A tryptophan set among valines on a strand is the most distinctive feature of this binding site. The target is a DUF2262 domain-containing protein from Oscillospiraceae, and the binder is a nanobody, a small antibody domain that grips with three loops, CDR1 to CDR3. Every structure and every outcome here comes from a prediction model; no assay has measured any of it.

Target sequence: MGHFVSIRGWIECEEGDIIFIKEIMDNFCRNYTKHFIKEETKKLYQKGWQIPNEFINWSAYIFYGADIREYHTDFIKDQIIAIAASNKEIEGYFHVDDDEGNIKVSWKLYKGELIVSERK

Starting binder sequence: QVQLQESGGGLVQAGGSLRLSCTASGRNAIGYNMGWFRQAPGKDREFVAAIGWLGSYTDNAGSVKGRFTISRDNAKNTVYLQMNSLKPEDTAVYYCAATLSSPGRDPDDYKYWGQGTQVTVSS

The two are predicted to dock like this:
Amino acid sequence: MGHFVSIRGWIECEEGDIIFIKEIMDNFCRNYTKHFIKEETKKLYQKGWQIPNEFINWSAYIFYGADIREYHTDFIKDQIIAIAASNKEIEGYFHVDDDEGNIKVSWKLYKGELIVSERK
Amino acid sequence: QVQLQESGGGLVQAGGSLRLSCTASGRNAIGYNMGWFRQAPGKDREFVAAIGWLGSYTDNAGSVKGRFTISRDNAKNTVYLQMNSLKPEDTAVYYCAATLSSPGRDPDDYKYWGQGTQVTVSS
């Protein structure tokens, strides 16, 4: 039985941000070289992204949800860091917990950065 | 904002062992991937080892593989470098470094750096 980390949360952006965020996601799927990850596994992990086809007024909410192998979590974390850096107005919040009860953190996107904090 | 403080350096005879520690302070320290680099006089900063923020991913430079072991204790926000079978060529200032993104071997991947601790291996 492997060690898994559950990553789930949202990114709040504007409609105009969506195409650039998709480009970041596609680039990571094609060009992530920091760790070896099988192509099929990268494609599987990218299915955790849920991007709206339609927008309600001026805001868009992009969701992520998946259980990731503990040693692959940087594949998603690096994407979120790149998304935060792409536009300082993008905000977001993710719960990140492991399945052994050792890790319980949040990832917050704010002013171009990712902030990691322990949760109680 | 993370501050890093190395300790554990010193003088040791060839074949000996030292354990370096790097304590991270700051509200967000748990999220950081960590690396050890070293710099000998007149040389560029060299990658030694890296560890993922969750503690399971590790990477060691070929020159230290089998002799140095990186580990971490997230309850203490501390990363360790256990250095065994030390050689005179291991003499350097050792730096701890931190990054939120995947830990690479390039010093430019790391945002925060400690002040360094001297390791001197005598023959």
């Amino acid at each position: 039985m492997g060690h898994f980390v559950s990553i789930r949360g949202w990114i709040e952006c504007e409609e105009g941000d969506i195409i650039f965020i998709k480009e970041i996601m596609d680039n990571f799927c094609r060009n992530y070289t920091k760790h070896f990850i099988k192509e099929e596994t990268k494609k599987l992990y990218q299915k955790g992204w849920q991007i709206p086809n339609e927008f309600i007024n001026w805001s868009a909410y992009i969701f992520y949800g998946a259980d990731i192998r503990e040693y692959h979590t940087d594949f998603i974390k690096d994407q979120i860091i790149a998304i935060a850096a792409s536009n300082k107005e993008i905000e977001g919040y993710f719960h990140v917990d492991d399945d052994e009860g050792n890790i319980k953190v949040s990832w917050k996107l704010y002013k171009g950065e990712l902030i990691v904090s322990e949760r109680k | 904002q993370v501050q890093l403080q190395e300790s554990g350096g010193g003088l040791v005879q060839a074949g000996g062992s030292l354990r370096l520690s790097c304590t991270a302070s700051g509200r967000n320290a748990i999220g950081y991937n960590m690396g050890w680099f070293r710099q000998a006089p007149g040389k560029d900063r060299e990658f030694v080892a890296a560890i993922g923020w969750l503690g399971s991913y590790t990477d060691n430079a070929g020159s230290v593989k089998g002799r140095f072991t990186i580990s971490r204790d997230n309850a203490k926000n501390t990363v360790y470098l256990q250095m065994n079978s030390l050689k005179p060529e291991d003499t350097a200032v050792y730096y701890c470094a931190a990054t939120l993104s995947s830990p690479g071997r390039d010093p430019d991947d790391y945002k925060y750096w400690g002040q360094g601790t001297q390791v001197t291996v005598s023959s």

Numbers simply count along each chain. The target's tryptophan is Trp107, with Val105 and Ile103 nearby, and the binder's Trp53 (CDR2) packs on all three. Around this greasy patch lie charged helix residues, Glu70, Asp74, Lys77 and Asp78, and a loop carrying Tyr32, Lys34 and His35. In CDR1, the binder's Ile30 packs on Val105 and Glu118, and Gly31 makes a backbone hydrogen bond to Lys77. In CDR3, Ser102 bonds to Tyr32 and Asp78, and Asp109 forms a salt bridge with Lys34. This design is the first baseline.

The first step pairs L54V in CDR2 with S101P in CDR3. This binder is predicted to bind the target more tightly than the baseline. Leu54 packs on Glu70, Thr73 and Ile103, while Val54 keeps only Glu70. Ser101 is merely near Asp78 and Ile81, while Pro101 packs on Ile81, and Leu100 now reaches Ile81 too. Proline probably suits this nonpolar neighbor better than serine, though the pair is not separated. Both edits enter the baseline.

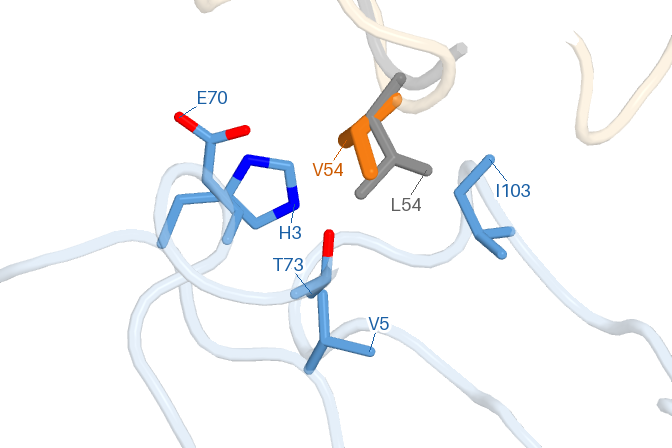
L54V, with the old side chain in gray, the new one in orange and the target's His3, Val5, Glu70, Thr73 and Ile103 in blue. Each close-up shows one of several predicted models, with close polar atoms joined by dashes; the discussion ignores those that don't recur across predictions.

The next step pairs V54E in CDR2 with S102Y in CDR3. Standing against the baseline, the set is predicted to underperform it by a wide margin. Val54 packs on Glu70; Ser102 packs on Lys34 and Asp74 and bonds to His35 and, through its backbone, Asp78. The model finds no reliable placement for the variant, so its new contacts can't be read. Glu54 would put a negative charge beside the target's Glu70, a likely source of repulsion. The baseline stays.

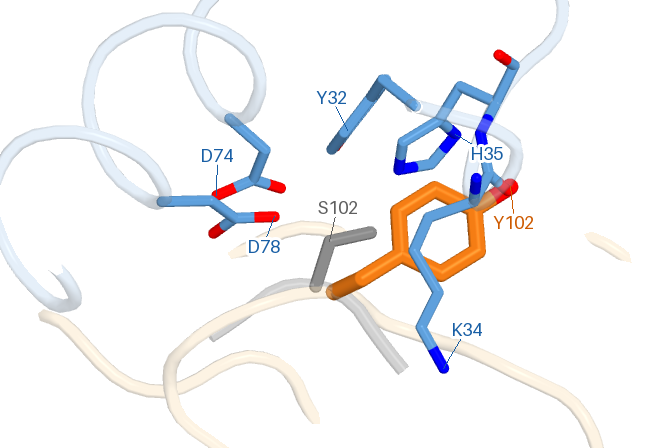
S102Y laid onto the earlier design's pose, near the target's Tyr32, Lys34, His35, Asp74 and Asp78.

Now N28E in CDR1 joins D109I in CDR3. Were the binder to take on both, the expected result would be a loss of binding. Asn28, close to Glu118 before, becomes a glutamate packing on Ile115. Asp109 gives up its salt bridge with Lys34, and Ile109 finds no steady partner. Ser102 gains bonds to Tyr32 and Asp78 but loses the one to His35. The missing charge opposite Lys34 may be the main cost. Neither edit is kept.

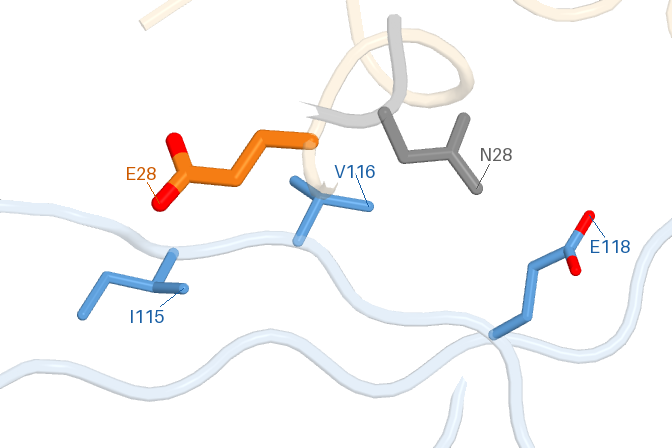
N28E, with the target's Ile115, Val116 and Glu118.

L100R, in CDR3, comes alone. The variant is set against the baseline, and its predicted binding is far inferior. Leu100 makes a backbone hydrogen bond to Lys77 and packs on Lys77, Ile81 and Leu114; with arginine, the model has no pose it trusts. A positive charge next to Lys77 is probably unwelcome. The baseline is unchanged.

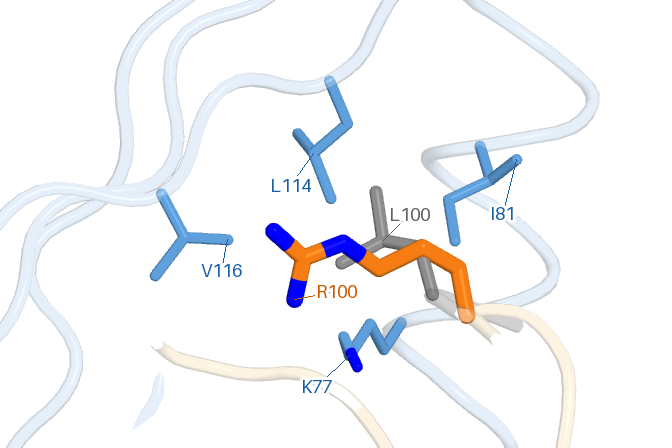
L100R laid onto the earlier design's pose, with the target's Lys77, Ile81, Leu114 and Val116.

L100I then appears with S102R, both in CDR3. My guess, following the model, is that this pair weakens binding severely. Again no dependable pose emerges. Ile100 is still nonpolar, so the charge argument of the previous step does not apply to it. Arg102 does replace a small serine with a long, positive side chain beside Lys34, which may be the larger problem, but the pair leaves that open. Both edits are dropped.

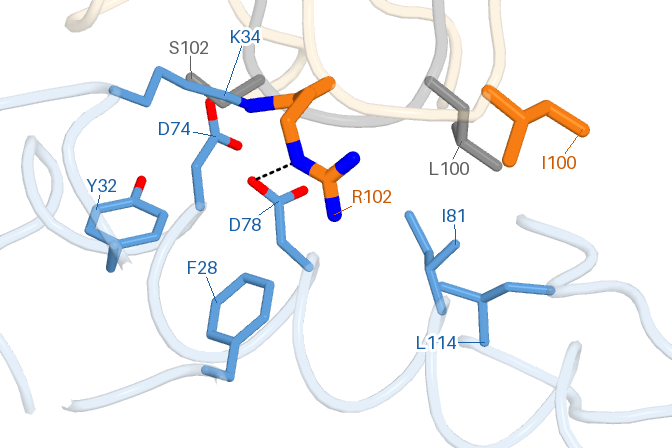
S102R and L100I, with the target's Phe28, Tyr32, Lys34, Asp74, Asp78, Ile81 and Leu114.

W53M in CDR2 comes with S102Q in CDR3. This binder is predicted to bind the target far more loosely than the baseline. Trp53 hydrogen-bonds to Thr73 and packs on Thr73, Lys77, Val96, Ile103, Val105 and Trp107; the variant's placement is too uncertain to show what replaces this. Methionine is greasy but not aromatic, so it probably covers the patch less well. The baseline stands.

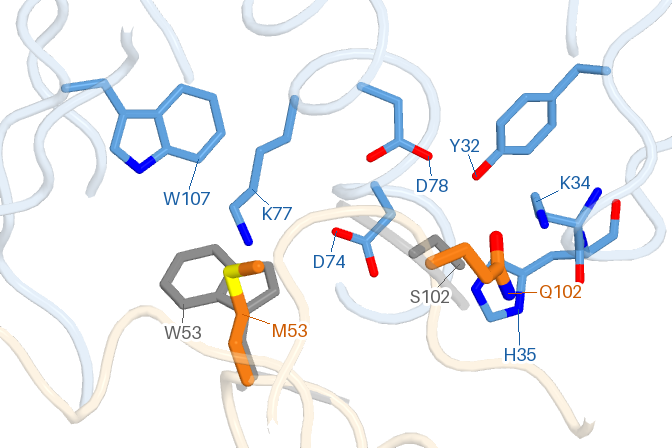
W53M and S102Q laid onto the earlier design's pose, with the target's Tyr32, Lys34, His35, Asp74, Lys77, Asp78 and Trp107.

G31D in CDR1 is paired with Y57T in CDR2. Against the baseline, the set is predicted to underperform it badly. Gly31 offers its backbone to Lys77, and Tyr57 packs on His35; neither contact can be traced in the variant, which lacks a confident pose. Asp31 has the right charge for Lys77, so the trouble may instead be the size of any side chain where glycine has none. Neither edit carries forward.

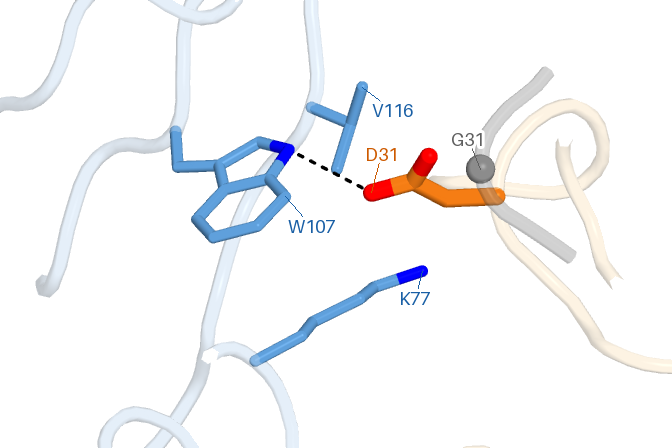
G31D, with the target's Lys77, Trp107 and Val116.

Y57F in CDR2 goes with P101F in CDR3. Were the binder to adopt them, the predicted result would be a loss of binding. Phe57 still packs on His35, and Phe101 touches Asp78 as well as Ile81. Yet Leu100 loses its packing on Lys77 and Ile81, and Trp53 lets go of Lys77. The bulk of Phe101 may crowd its neighbor Leu100. The baseline remains.

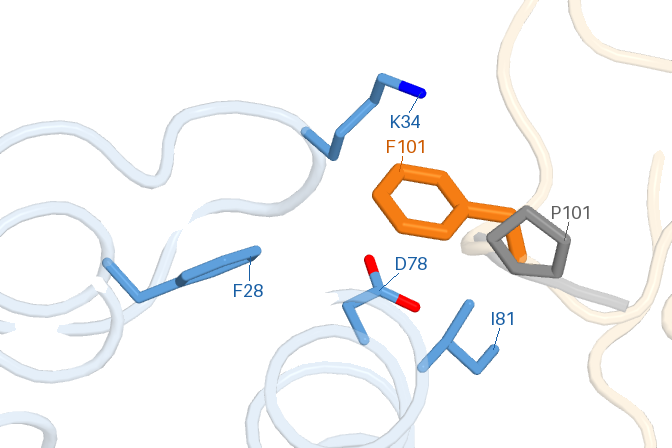
P101F, with the target's Phe28, Lys34, Asp78 and Ile81.

I30L in CDR1 joins W53L in CDR2. The double variant is set against the baseline, and its binding is predicted to be far inferior. Ile30 packs on Val105 and Glu118, and Trp53 covers the greasy patch; the model cannot place their replacements with confidence. I30L is a mild swap, so losing the tryptophan's large aromatic surface is the likelier cause, though not an isolated one. Both edits are set aside.

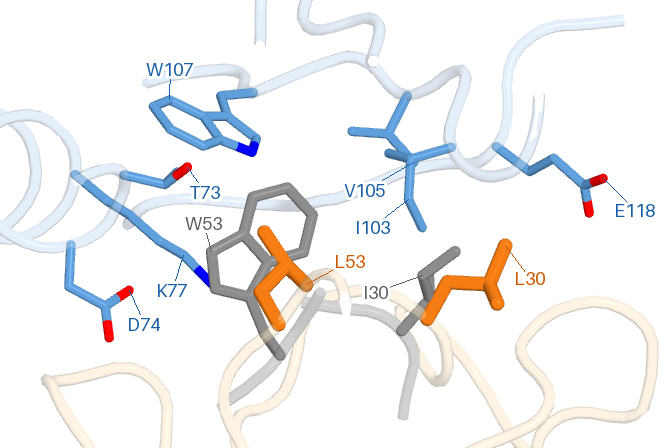
W53L and I30L, with the target's Thr73, Asp74, Lys77, Ile103, Val105, Trp107 and Glu118.

I30F in CDR1 is tried with S102G in CDR3. My guess, from the model, is that the pair weakens binding. Phe30 widens its packing to Val105, Val116, Ser117 and Glu118. Gly102 keeps a backbone bond to Asp78 and adds one to Lys34, but without a side chain it cannot hold His35, a probable cost. The salt bridge from Asp109 to Lys34 also disappears. The baseline is kept.

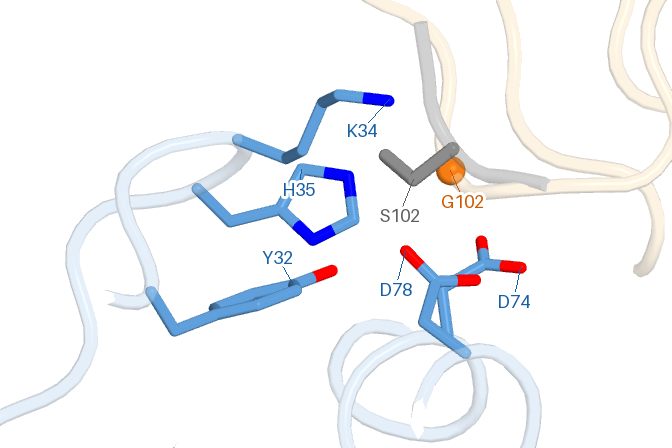
S102G, with the target's Tyr32, Lys34, His35, Asp74 and Asp78.

I30F now stands alone. This binder is predicted to bind the target more loosely than the baseline, so the edit costs something even by itself. Here Phe30 packs only on Glu118. Asn28 gains a side-chain bond to the backbone of Val116, but Trp53 loses Val105, and Leu100 loses Lys77 and Ile81. The larger ring may disturb the fit around it. Ile30 stays.

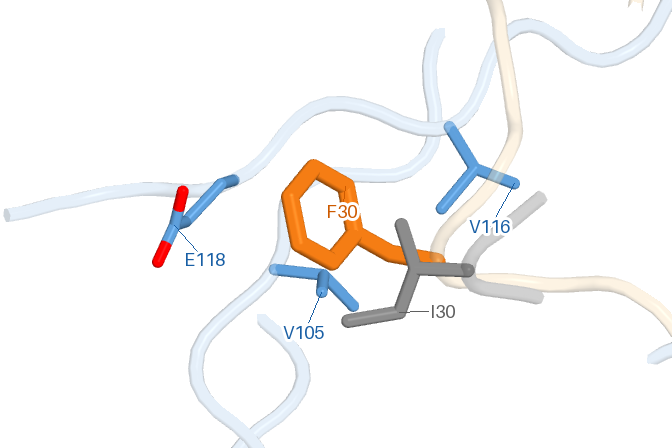
I30F, with the target's Val105, Val116 and Glu118.

G31M in CDR1 is combined with P103W in CDR3. Against the baseline, the set is predicted to underperform it heavily. Gly31 has its backbone bond to Lys77, while Pro103 sits near Lys34 without real packing. No trustworthy pose is found. Both edits add bulk, which may be what the interface cannot absorb. Neither is adopted.

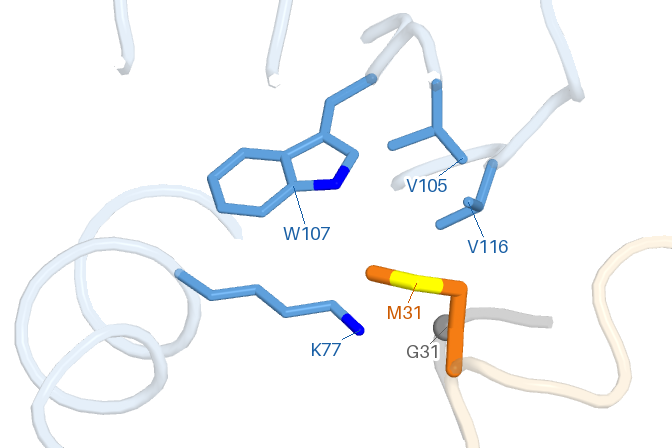
G31M, with the target's Lys77, Val105, Trp107 and Val116.

G31L tests that CDR1 position alone. Were the binder to take it on, the predicted result would be a severe loss of binding. The whole binder shifts: Leu31 packs on the target's Ile24, the bond to Lys77 is gone, and Ile30 leaves Val105. A side chain here probably doesn't fit the original arrangement. Gly31 stays.

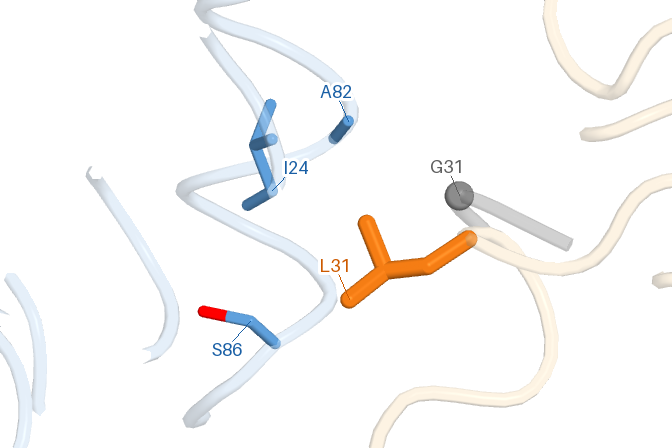
G31L in its new pose, with the old binder laid on top, near the target's Ile24, Ala82 and Ser86.

P101N, in CDR3, is also a single edit. The variant is set against the baseline, and its binding is predicted to be far inferior. Asn101 still packs on Ile81 and even gains a hydrogen bond to Asp78, but Leu100 loses its packing on Lys77, Ile81 and Leu114. A polar side chain is probably a poorer match for this greasy corner. Pro101 stays.

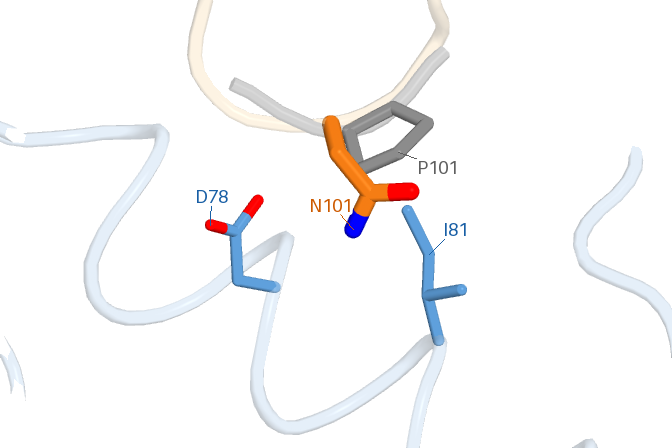
P101N, with the target's Asp78 and Ile81.

R27K in CDR1 is paired with S56N in CDR2. My guess, again the model's, is that they weaken binding. Arg27 only brushes Glu113, and Lys27 has no steady contact. Ser56 bonds to Glu70; Asn56 packs on Glu70 and bonds to His3 instead. Gains and losses elsewhere are mixed, and the contacts don't settle the cause. The baseline stays.

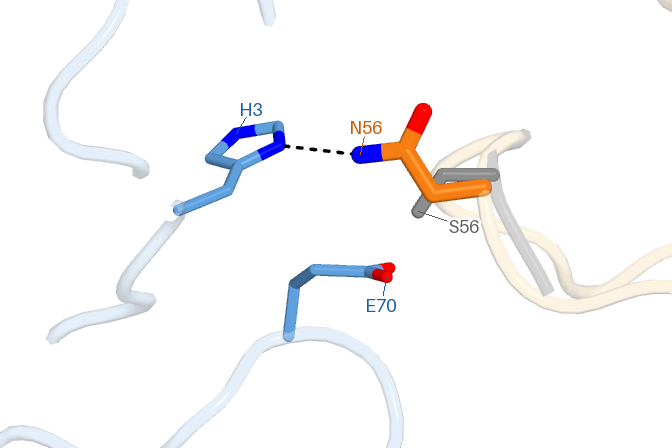
S56N, with the target's His3 and Glu70.

D108S changes a CDR3 residue that has no steady contact with the target. This binder is predicted to bind more tightly than the baseline. Ser108 touches nothing either. Ser102 trades its bond to His35 for bonds to Tyr32 and Asp78, and Pro103 packs on His35, but the same changes accompanied N28E with D109I, which fared worse. The contacts therefore don't explain the gain. D108S joins the baseline.

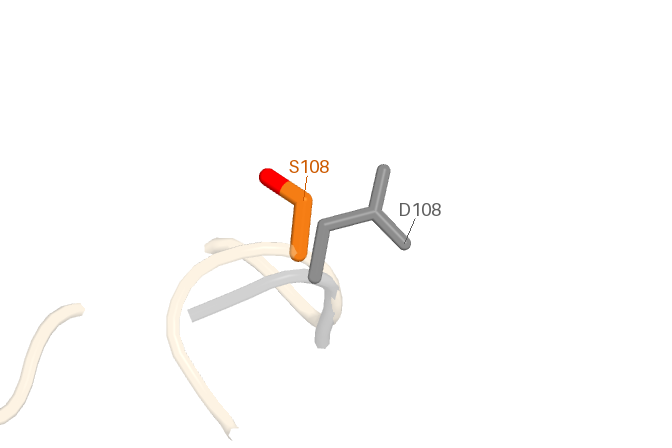
D108S, with no target residue close enough to be drawn.

D109Q alters the next CDR3 residue along, by itself. Against the baseline, it is predicted to underperform by a wide margin. The salt bridge with Lys34 is lost, Gln109 has no steady contact, and Pro103 leaves His35. Glutamine is polar but uncharged, so the negative charge is probably what matters. Asp109 stays.

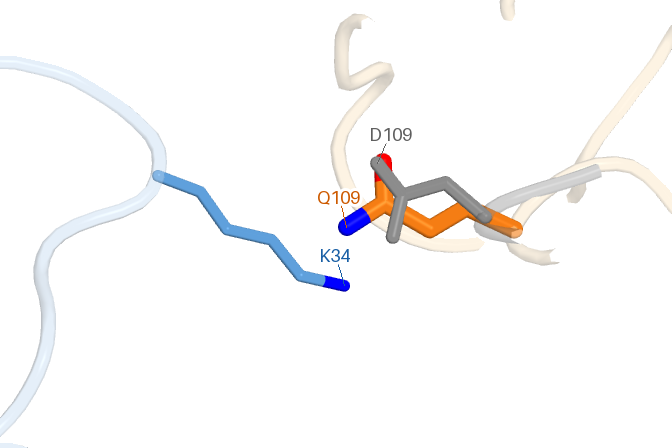
D109Q, with the target's Lys34.

R27P in CDR1 is joined by P103V in CDR3. Were the binder to take on both, the predicted result would be an improvement in binding. Arg27 is only near Ile115, and Pro27 has no steady contact. Pro103 packs on His35, whereas Val103 makes a backbone hydrogen bond to it, something proline's backbone is less able to do. That may help, but the edits aren't separated. Both are kept.

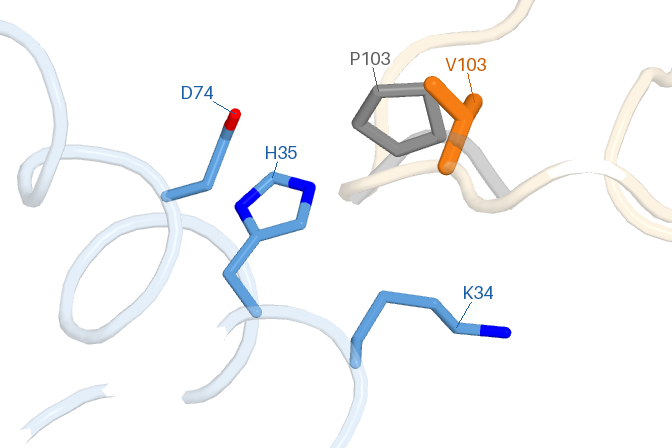
P103V, with the target's Lys34, His35 and Asp74.

The steps end here, and this last baseline is the best design overall. It carries L54V, S101P, D108S, R27P and P103V, and is predicted to bind far better than the starting design.

Final binder sequence: QVQLQESGGGLVQAGGSLRLSCTASGPNAIGYNMGWFRQAPGKDREFVAAIGWVGSYTDNAGSVKGRFTISRDNAKNTVYLQMNSLKPEDTAVYYCAATLPSVGRDPSDYKYWGQGTQVTVSS

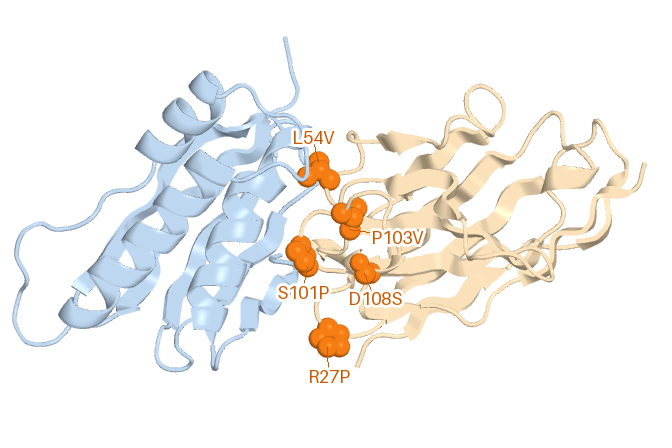
The whole final complex, with the target in pale blue, the binder in pale orange and the changed side chains as orange spheres.

What does this target want from a binder? The predictions favor a broad aromatic residue at 53, over Thr73, Val96, Ile103, Val105 and Trp107; methionine and leucine both fared badly there, though always with a partner edit. They favor glycine at 31, where leucine alone was very costly, and isoleucine at 30, where phenylalanine alone was a loss.

In CDR3, position 109 needs a negative charge to meet Lys34, as D109Q shows by itself. Position 101 favors compact, nonpolar proline near Ile81: asparagine alone was much worse, and phenylalanine did poorly in a pair. Position 100 should avoid arginine beside Lys77; isoleucine remains unresolved. Serine at 102 looks well suited, small and polar among Tyr32, Lys34, Asp74 and Asp78, but its larger replacements and glycine were all tried in pairs, so that lesson is tentative.

Position 54 appears to accept a small nonpolar residue, and a negative charge facing Glu70 is best avoided, again on paired evidence. Finally, D108S is a reminder that a residue can matter to the prediction without touching the target, for reasons its contacts do not reveal.